Target, a GNAT family acetyltransferase from Pseudomonas: MSIAQHLKVSPLGNLDSLMESLRAEGLPYADLHEPERHFFAFHQDDQPVGYVGVEGSTADRLLRSFLIFPSHRGGGLGSEALKSVEALLVGHGVKSLHLLTNTAAPFFERHGFEHRDRAAAPSAIQGTLEFRSLCPATASYMTKRIA

Starting binder, a 126-residue nanobody: EVQLVESGGGVVQPGGSLRLSCAASGFTISDAAMYWYRQAAGIERELIASIYRSGYIEYVDSVKGRFTISRDNSENTMYLQMNSLRAEDTGLYYCARPRDDYVNMHGPLNEDTAYWGQGTLVTVSS

The predicted pose of the binder on its target:
């Protein structure tokens, strides 16, 4: 068994493939071109394996659109991807990540995210389209201090 | 092998109560998030209650105040106490455990992304 290969994180310029993947996976895609959204692709051995989005401009950022493609699940890539994006964001002065999730809450809980009442989220996070309308009211709010 | 077995379904009148059980094997129930779903005829499964590894609990609005999720770690069993039952609560009730490496923030749980029980039928009718 070989050691895990290097996971690469790169900014997305063209969002067409991302939007198609989000639509197919049931994730919000209506606001991708709004300001203060930044999206990244993950690659392993030059093969695309998933996406992530980061929204906001303060020390509190919304983590969104995080997915590993179905064909690449089961190998720990989600954990590597999350660690890589957290390290990137710490380097940009981000202190806390916030997210809404219906079905990946157990994954995020294992990686140090904690459940919180939505009313406890910072005002910048509560004002996002995901908090106000794009995500179902049943989605769990979770947060992690990363720096 | 992970297995989940639901029990406790039955026929009750409106306003009645039932307690559903989800017996787990192949893992320690307190180490995982566990969910209750229900499926009415002709409708996709809907999440109704969650209990997380931390003990944090969530309900959908339609059952909040009427249903109580809990777990008994010594019996390795999750429960759903259902009170004040209504006709719209009729359906198959499933317990589910998401796979540990599932990473899609809002994607559906299905046979590839979670472990499921067989379901237990709840019928609320006069």
């Amino acid at each position: 068994m070989s050691i895990a290969q290097h996971l690469k994180v790169s900014p997305l310029g063209n969002l067409d493939s991302l939007m198609e993947s989000l639509r197919a996976e049931g994730l919000p895609y209506a606001d991708l071109h709004e300001p203060e959204r930044h999206f990244f692709a993950f690659h392993q051995d030059d093969q695309p394996v998933g996406y992530v989005g980061v929204e906001g401009s303060t020390a509190d950022r919304l983590l969104r659109s995080f997915l590993i493609f179905p064909s690449h699940r089961g190998g720990g890539l989600g954990s590597e991807a999350l660690k890589s994006v957290e390290a990137l964001l710490v380097g940009h002065g981000v202190k806390s990540l916030h997210l809404l999730t219906n079905t990946a809450a157990p994954f995020f809980e294992r990686h140090g995210f904690e459940h919180r009442d939505r009313a406890a989220a910072p005002s910048a996070i509560q004002g996002t389209l995901e908090f106000r309308s794009l995500c179902p009211a049943t989605a769990s709010y979770m947060t992690k201090r990363i720096a | 092998e992970v297995q989940l077995v639901e029990s406790g379904g039955g026929v009750v009148q409106p306003g009645g109560s039932l307690r559903l059980s989800c017996a787990a094997s192949g893992f320690t129930i307190s180490d995982a998030a566990m969910y209750w779903y229900r499926q009415a005829a002709g409708i996709e499964r809907e999440l109704i209650a969650s209990i997380y590894r931390s003990g944090y609990i969530e309900y959908v609005d339609s059952v909040k105040g009427r249903f109580t999720i809990s777990r008994d770690n010594s019996e390795n069993t999750m429960y759903l106490q259902m009170n004040s039952l209504r006709a719209e609560d009729t359906g198959l009730y499933y317990c589910a455990r998401p796979r540990d490496d599932y990473v899609n923030m809002h994607g559906p749980l299905n046979e590839d992304t979670a472990y499921w029980g067989q379901g237990t039928l709840v019928t609320v009718s006069s």

The site includes a hydrophobic patch around target F66, I68, F107 and F108, bordered by polar T101, N102 and T103. The nanobody's CDR3 lies here, while CDR2 reaches target E109, H115 and S140. Numbering is sequential along each chain and follows no antibody scheme. All structures and binding effects are model predictions, so experiments could show something different.

The first variant, Y56T in CDR2, is predicted to weaken binding sharply. Binder Y56 rests against target H115, and threonine is probably too short to replace that ring contact. The variant cannot be placed reliably on the target, so its contacts are unknown. The starting sequence remains the working design.

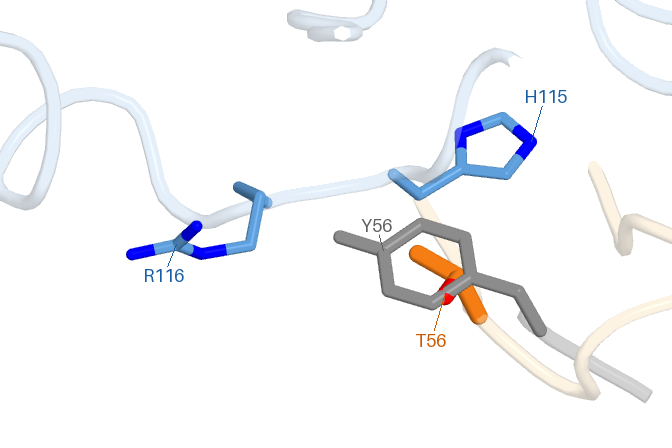
Y56T beside target H115 and R116, with the old side chain gray, the new one orange and target residues blue. Here and below, any dashes link polar atoms that lie close in one sampled model; the text counts only contacts that most of the models share.

Combining R53S with D100N gives a poorer predicted binder. Binder R53 hydrogen-bonds to target E109 through its backbone, which serine could also do, whereas binder D100 forms a salt bridge with target R110 that neutral asparagine cannot. The lost charge is a plausible cause, but with paired substitutions and an uncertain structure, neither can be singled out.

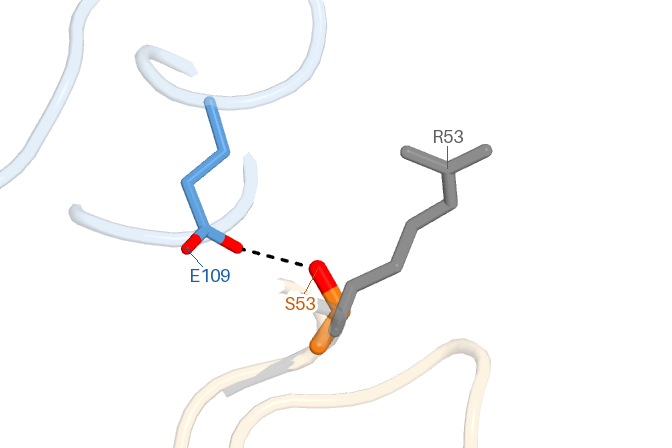
R53S next to target E109.

M105N with G107S, both in CDR3, is predicted to weaken binding greatly. Binder M105 sits among target F66, L99 and F108, greasy surroundings that offer little to an amide. Binder G107 makes a backbone hydrogen bond to target T103, and serine might restrict the loop there. Either could matter, and no dependable complex emerges to settle it.

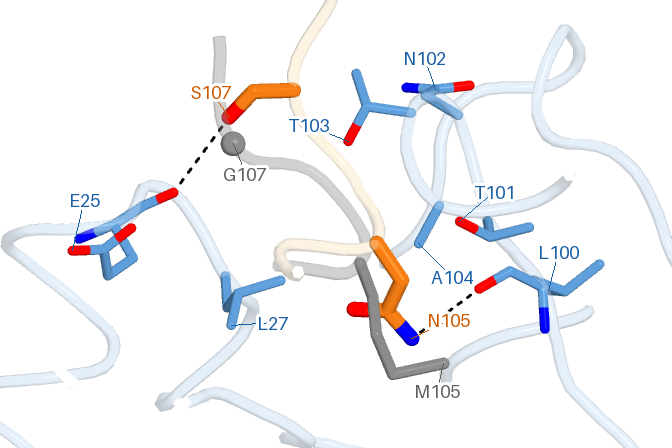
M105N and G107S with target E25, L27 and L100 through A104.

The variant carrying E58Q and H106N is a better predicted binder. In CDR2, Q58 trades glutamate's contact with target S140 for a hydrogen bond to the target T138 backbone. In CDR3, N106 gives up histidine's packing against target L27, T101 and C135, keeps the bond to the target L100 backbone, and adds bonds to target N102 and T103. A small amide that both donates and accepts seems suited to this polar stretch.

Elsewhere, binder Y35 gains a hydrogen bond to the target N102 backbone, while binder Y52 and M105 lose theirs to target S140 and T103, respectively. Both substitutions enter the working design, their separate contributions unknown.

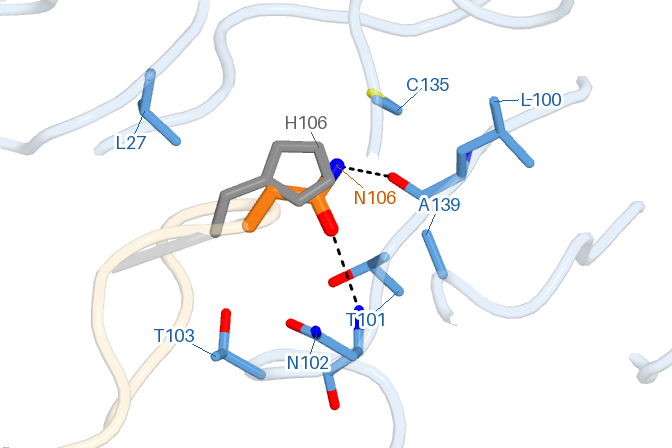
H106N among target L27, L100 through T103, and C135.

Next, Y52F with N106D is predicted to weaken binding. In CDR2, F52 retains tyrosine's packing against target A105 and H115 and also touches target S140. Binder D106, however, loses asparagine's hydrogen bonds and brings a negative charge near target E130. That makes aspartate the likelier cause, though it is not tested alone.

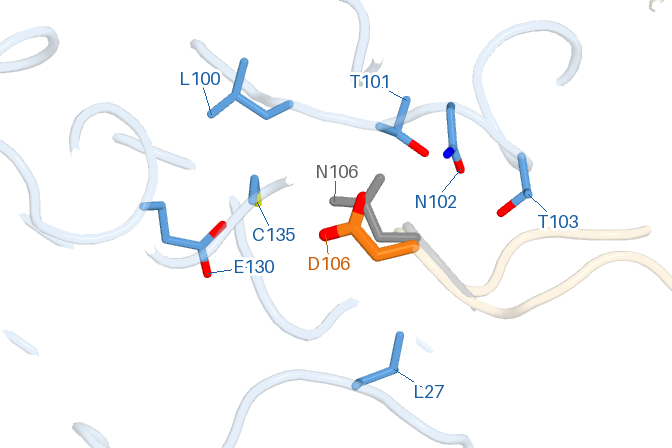
N106D with target L100, N102, T103 and E130.

Y102G together with M105F makes a much poorer predicted binder. Glycine removes the CDR3 ring that lies against target T103, while phenylalanine puts a rigid ring where flexible methionine fits among target R64, F66, L99 and F108. A looser loop and crowding are both possible, but the modelled placement is too uncertain to show either.

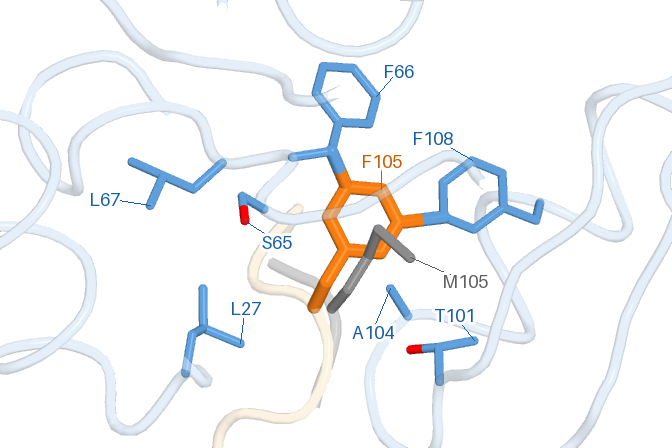
M105F near target L27, F66, T101 and F108.

Pairing A33G with Y102F is predicted to strengthen binding. In CDR1, G33 keeps little of alanine's contact with target P106, but binder Y35 and Y52 now pack against that proline, and Y35 also meets target T103. Binder F102 keeps tyrosine's contact with target T103 and adds target A104. Removing the methyl may let neighboring rings settle closer, and removing the hydroxyl may favor nonpolar packing. The pair is carried forward.

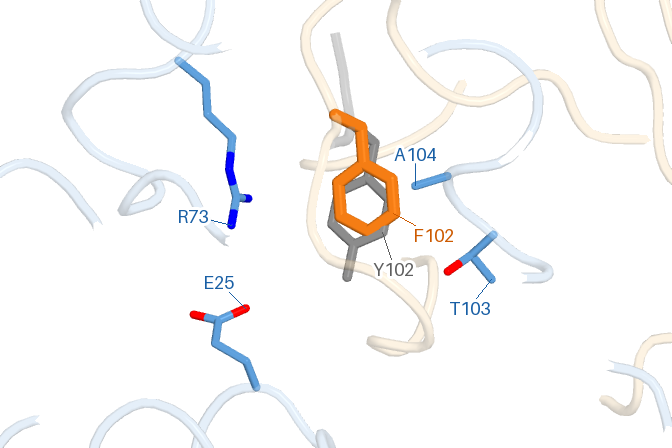
Y102F with target E25, R73, T103 and A104.

With Y56G and N104E, the nanobody is a far poorer predicted binder. Glycine removes the ring facing target H115. Binder N104 hydrogen-bonds to target E25 and the target I68 backbone, so glutamate would remove a donor and put one acid beside another. Both explanations are inferences, since the variant has no trustworthy bound structure.

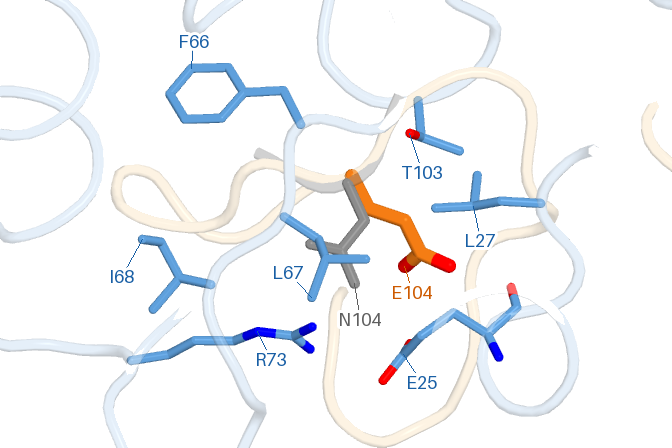
N104E near target E25, L67 and I68.

M105I alone is predicted to strengthen binding substantially. Isoleucine keeps methionine's contacts with target F66 and F108, exchanges target L99 for L27, and forms a backbone-to-backbone hydrogen bond with target F66. Its backbone still bonds to target T101, though no longer to T103 or A104. A compact, branched hydrophobe may fit this spot while steadying the loop.

This becomes the working design. In it, binder D101 touches target R73, and binder F102 lies in the hydrophobic patch against target F66, I68, F107 and F108.

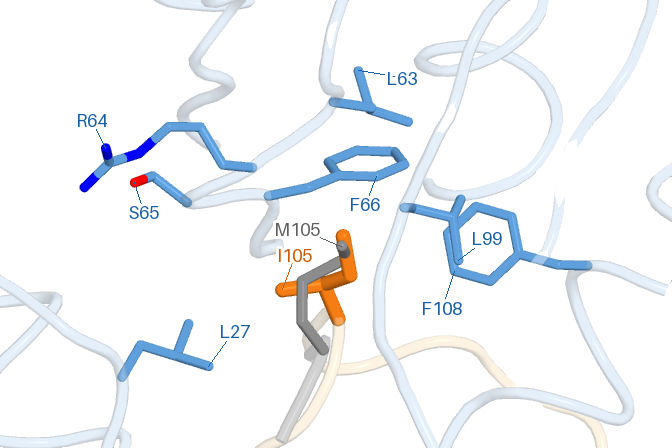
M105I among target L27, F66, L99 and F108.

S54H in CDR2 yields a much poorer predicted binder. Serine hydrogen-bonds to target E109 through both hydroxyl and backbone, whereas histidine only grazes it. Neighboring binder R53 also loses its backbone bond to that glutamate, suggesting that the turn needs a small residue to cradle the carboxylate.

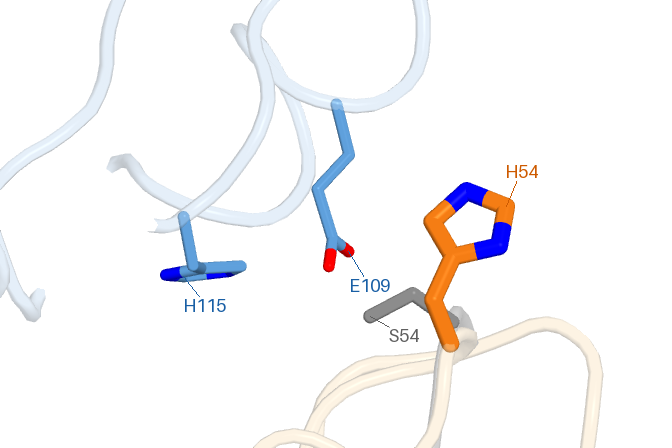
S54H beside target E109 and H115.

The substitution Y56I is predicted to weaken binding. Isoleucine still touches target H115, but binder Y52 loses target P106 and binder Q58 loses its bond to target T138. The penalty is milder than in the threonine and glycine variants, consistent with hydrophobic bulk partly replacing a flat ring.

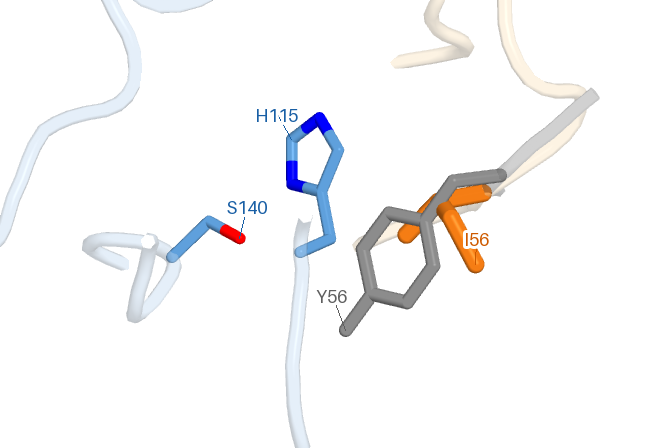
Y56I with target H115 and S140.

R53S, now paired with N106L, produces a far poorer predicted binder. Binder S53 still hydrogen-bonds to target E109. Binder L106 packs against target L27, P28, T101 and C135, but asparagine's network with target T101, N102 and T103 shrinks to a backbone bond with N102. Binder Y35 and L47 also lose their packing against target N102. Added packing apparently cannot replace the polar network, although R53S may share the blame.

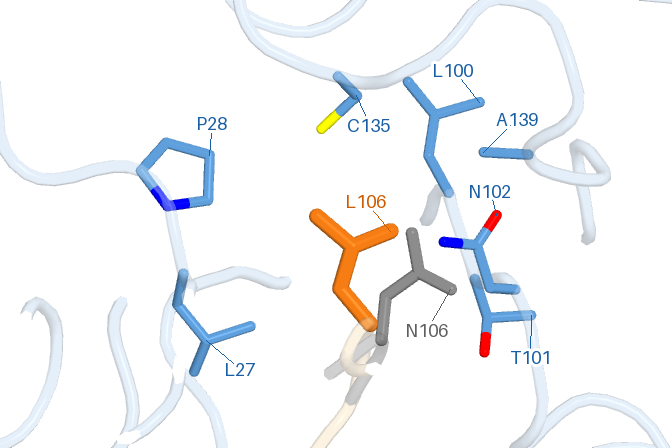
N106L among target L27, P28, T101, N102 and C135.

D101S plus I105Y is predicted to weaken binding severely. Binder D101 lies against target R73 and bonds to the target G74 backbone, which a shorter serine may not reach. Tyrosine may be too large for isoleucine's place beside target L27, F66 and F108, echoing the M105F variant. No reliable arrangement is found to check either idea.

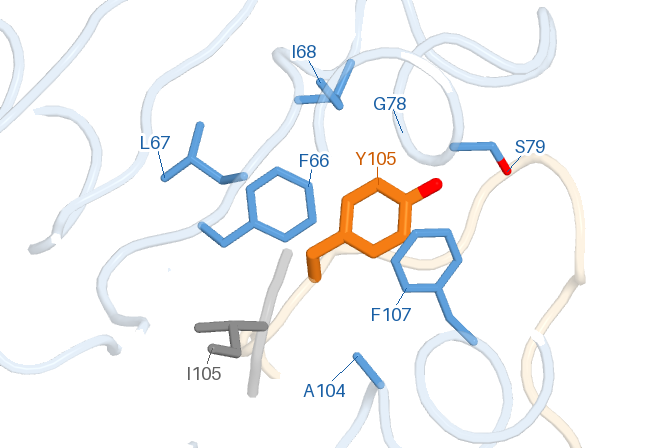
I105Y with target F66, I68, G78 and F107.

Y35W in CDR1 is a much poorer predicted binder. Tryptophan keeps contact with target P106 and touches target T103, but loses tyrosine's packing and hydrogen bond at target N102. The salt bridge from binder D100 to target R110 also disappears, so the larger ring may disturb how CDR3 sits.

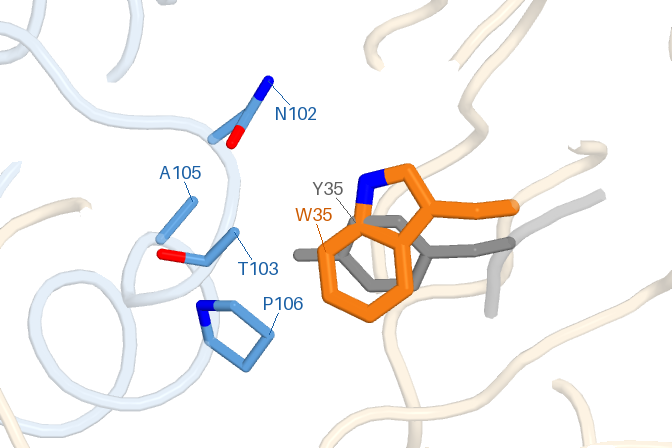
Y35W beside target N102, T103 and P106.

In CDR3, V103Y is predicted to weaken binding greatly. Valine's backbone hydrogen-bonds to target I68 and R73. Tyrosine loses these bonds and packs against target F66, I68, G78 and F107, while binder F102 loses contact with target F66, I68 and G78. The adjacent rings appear to compete for the same patch.

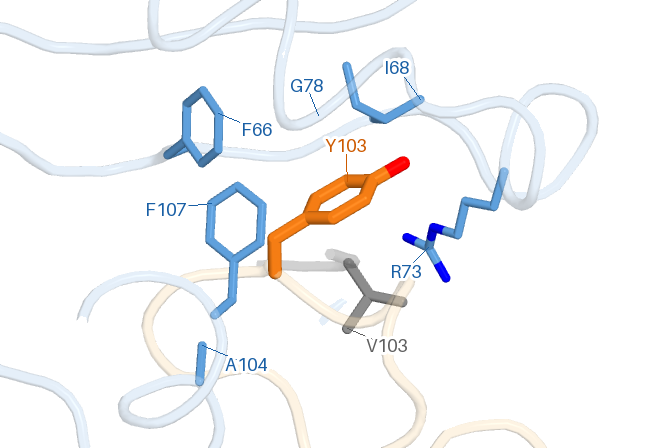
V103Y near target F66, I68, R73 and G78, with the old binder laid onto the new pose.

F102G with V103L also gives a far poorer predicted binder. Binder L103 preserves valine's backbone bonds and reaches target F66, I68, F107 and F108, but binder G102 leaves that patch and only brushes target R73. Leucine seems an incomplete replacement for the ring, and glycine may also loosen the loop.

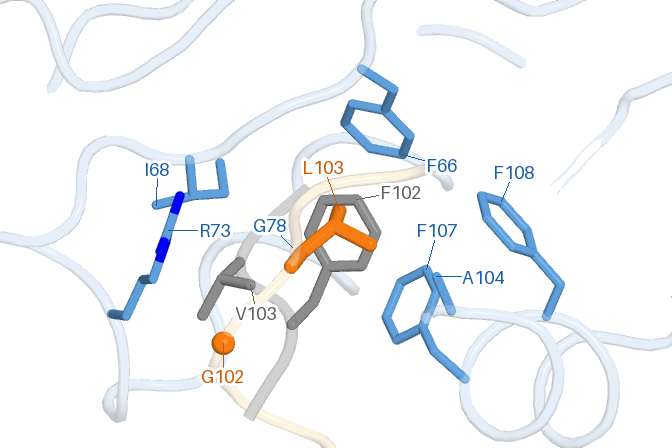
V103L and F102G with target F66, I68, R73, F107 and F108.

The best design overall carries A33G, E58Q, Y102F, M105I and H106N. It is a far better predicted binder than the start, and its interface is modelled with confidence.

Its sequence: EVQLVESGGGVVQPGGSLRLSCAASGFTISDAGMYWYRQAAGIERELIASIYRSGYIQYVDSVKGRFTISRDNSENTMYLQMNSLRAEDTGLYYCARPRDDFVNINGPLNEDTAYWGQGTLVTVSS

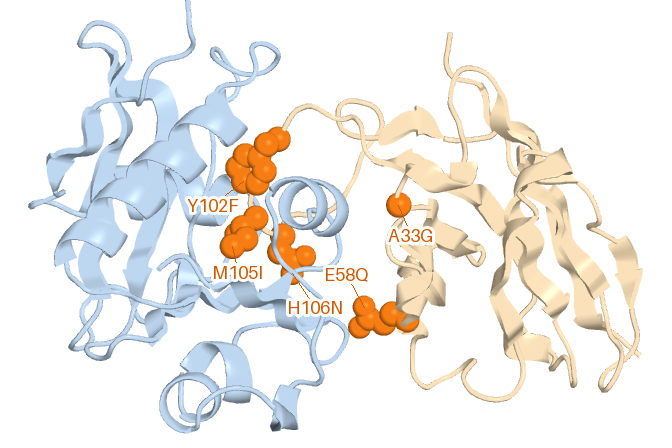
The whole final complex, with the target pale blue, the binder pale orange and side chains that differ from the start as orange spheres.

Against this target, the predictions favor a CDR3 that covers the hydrophobic patch and hydrogen-bonds along its edges. On the binder, that means phenylalanine at 102, a compact branched hydrophobe at 105, and a modest side chain at 103 whose backbone pairs with target I68. I105 has the clearest support, as its gain comes from a lone substitution. The favored designs also keep binder N104 by target E25, binder N106 along target T101 to T103, and aspartates at binder 100 and 101 near target R110 and R73, though this evidence comes from paired substitutions.

Outside CDR3, the predictions favor binder Y35 at target N102, a small hydroxyl at binder 54 for target E109, and an aromatic ring at binder 56 against target H115. They disfavor extra bulk at binder 35 and 54, a competing ring at 103, and loss of the ring at 56. Less conclusively, they also disfavor glycine at binder 102, aromatic or polar residues at 105, acids at 104 or 106, and leucine in place of the amide at 106.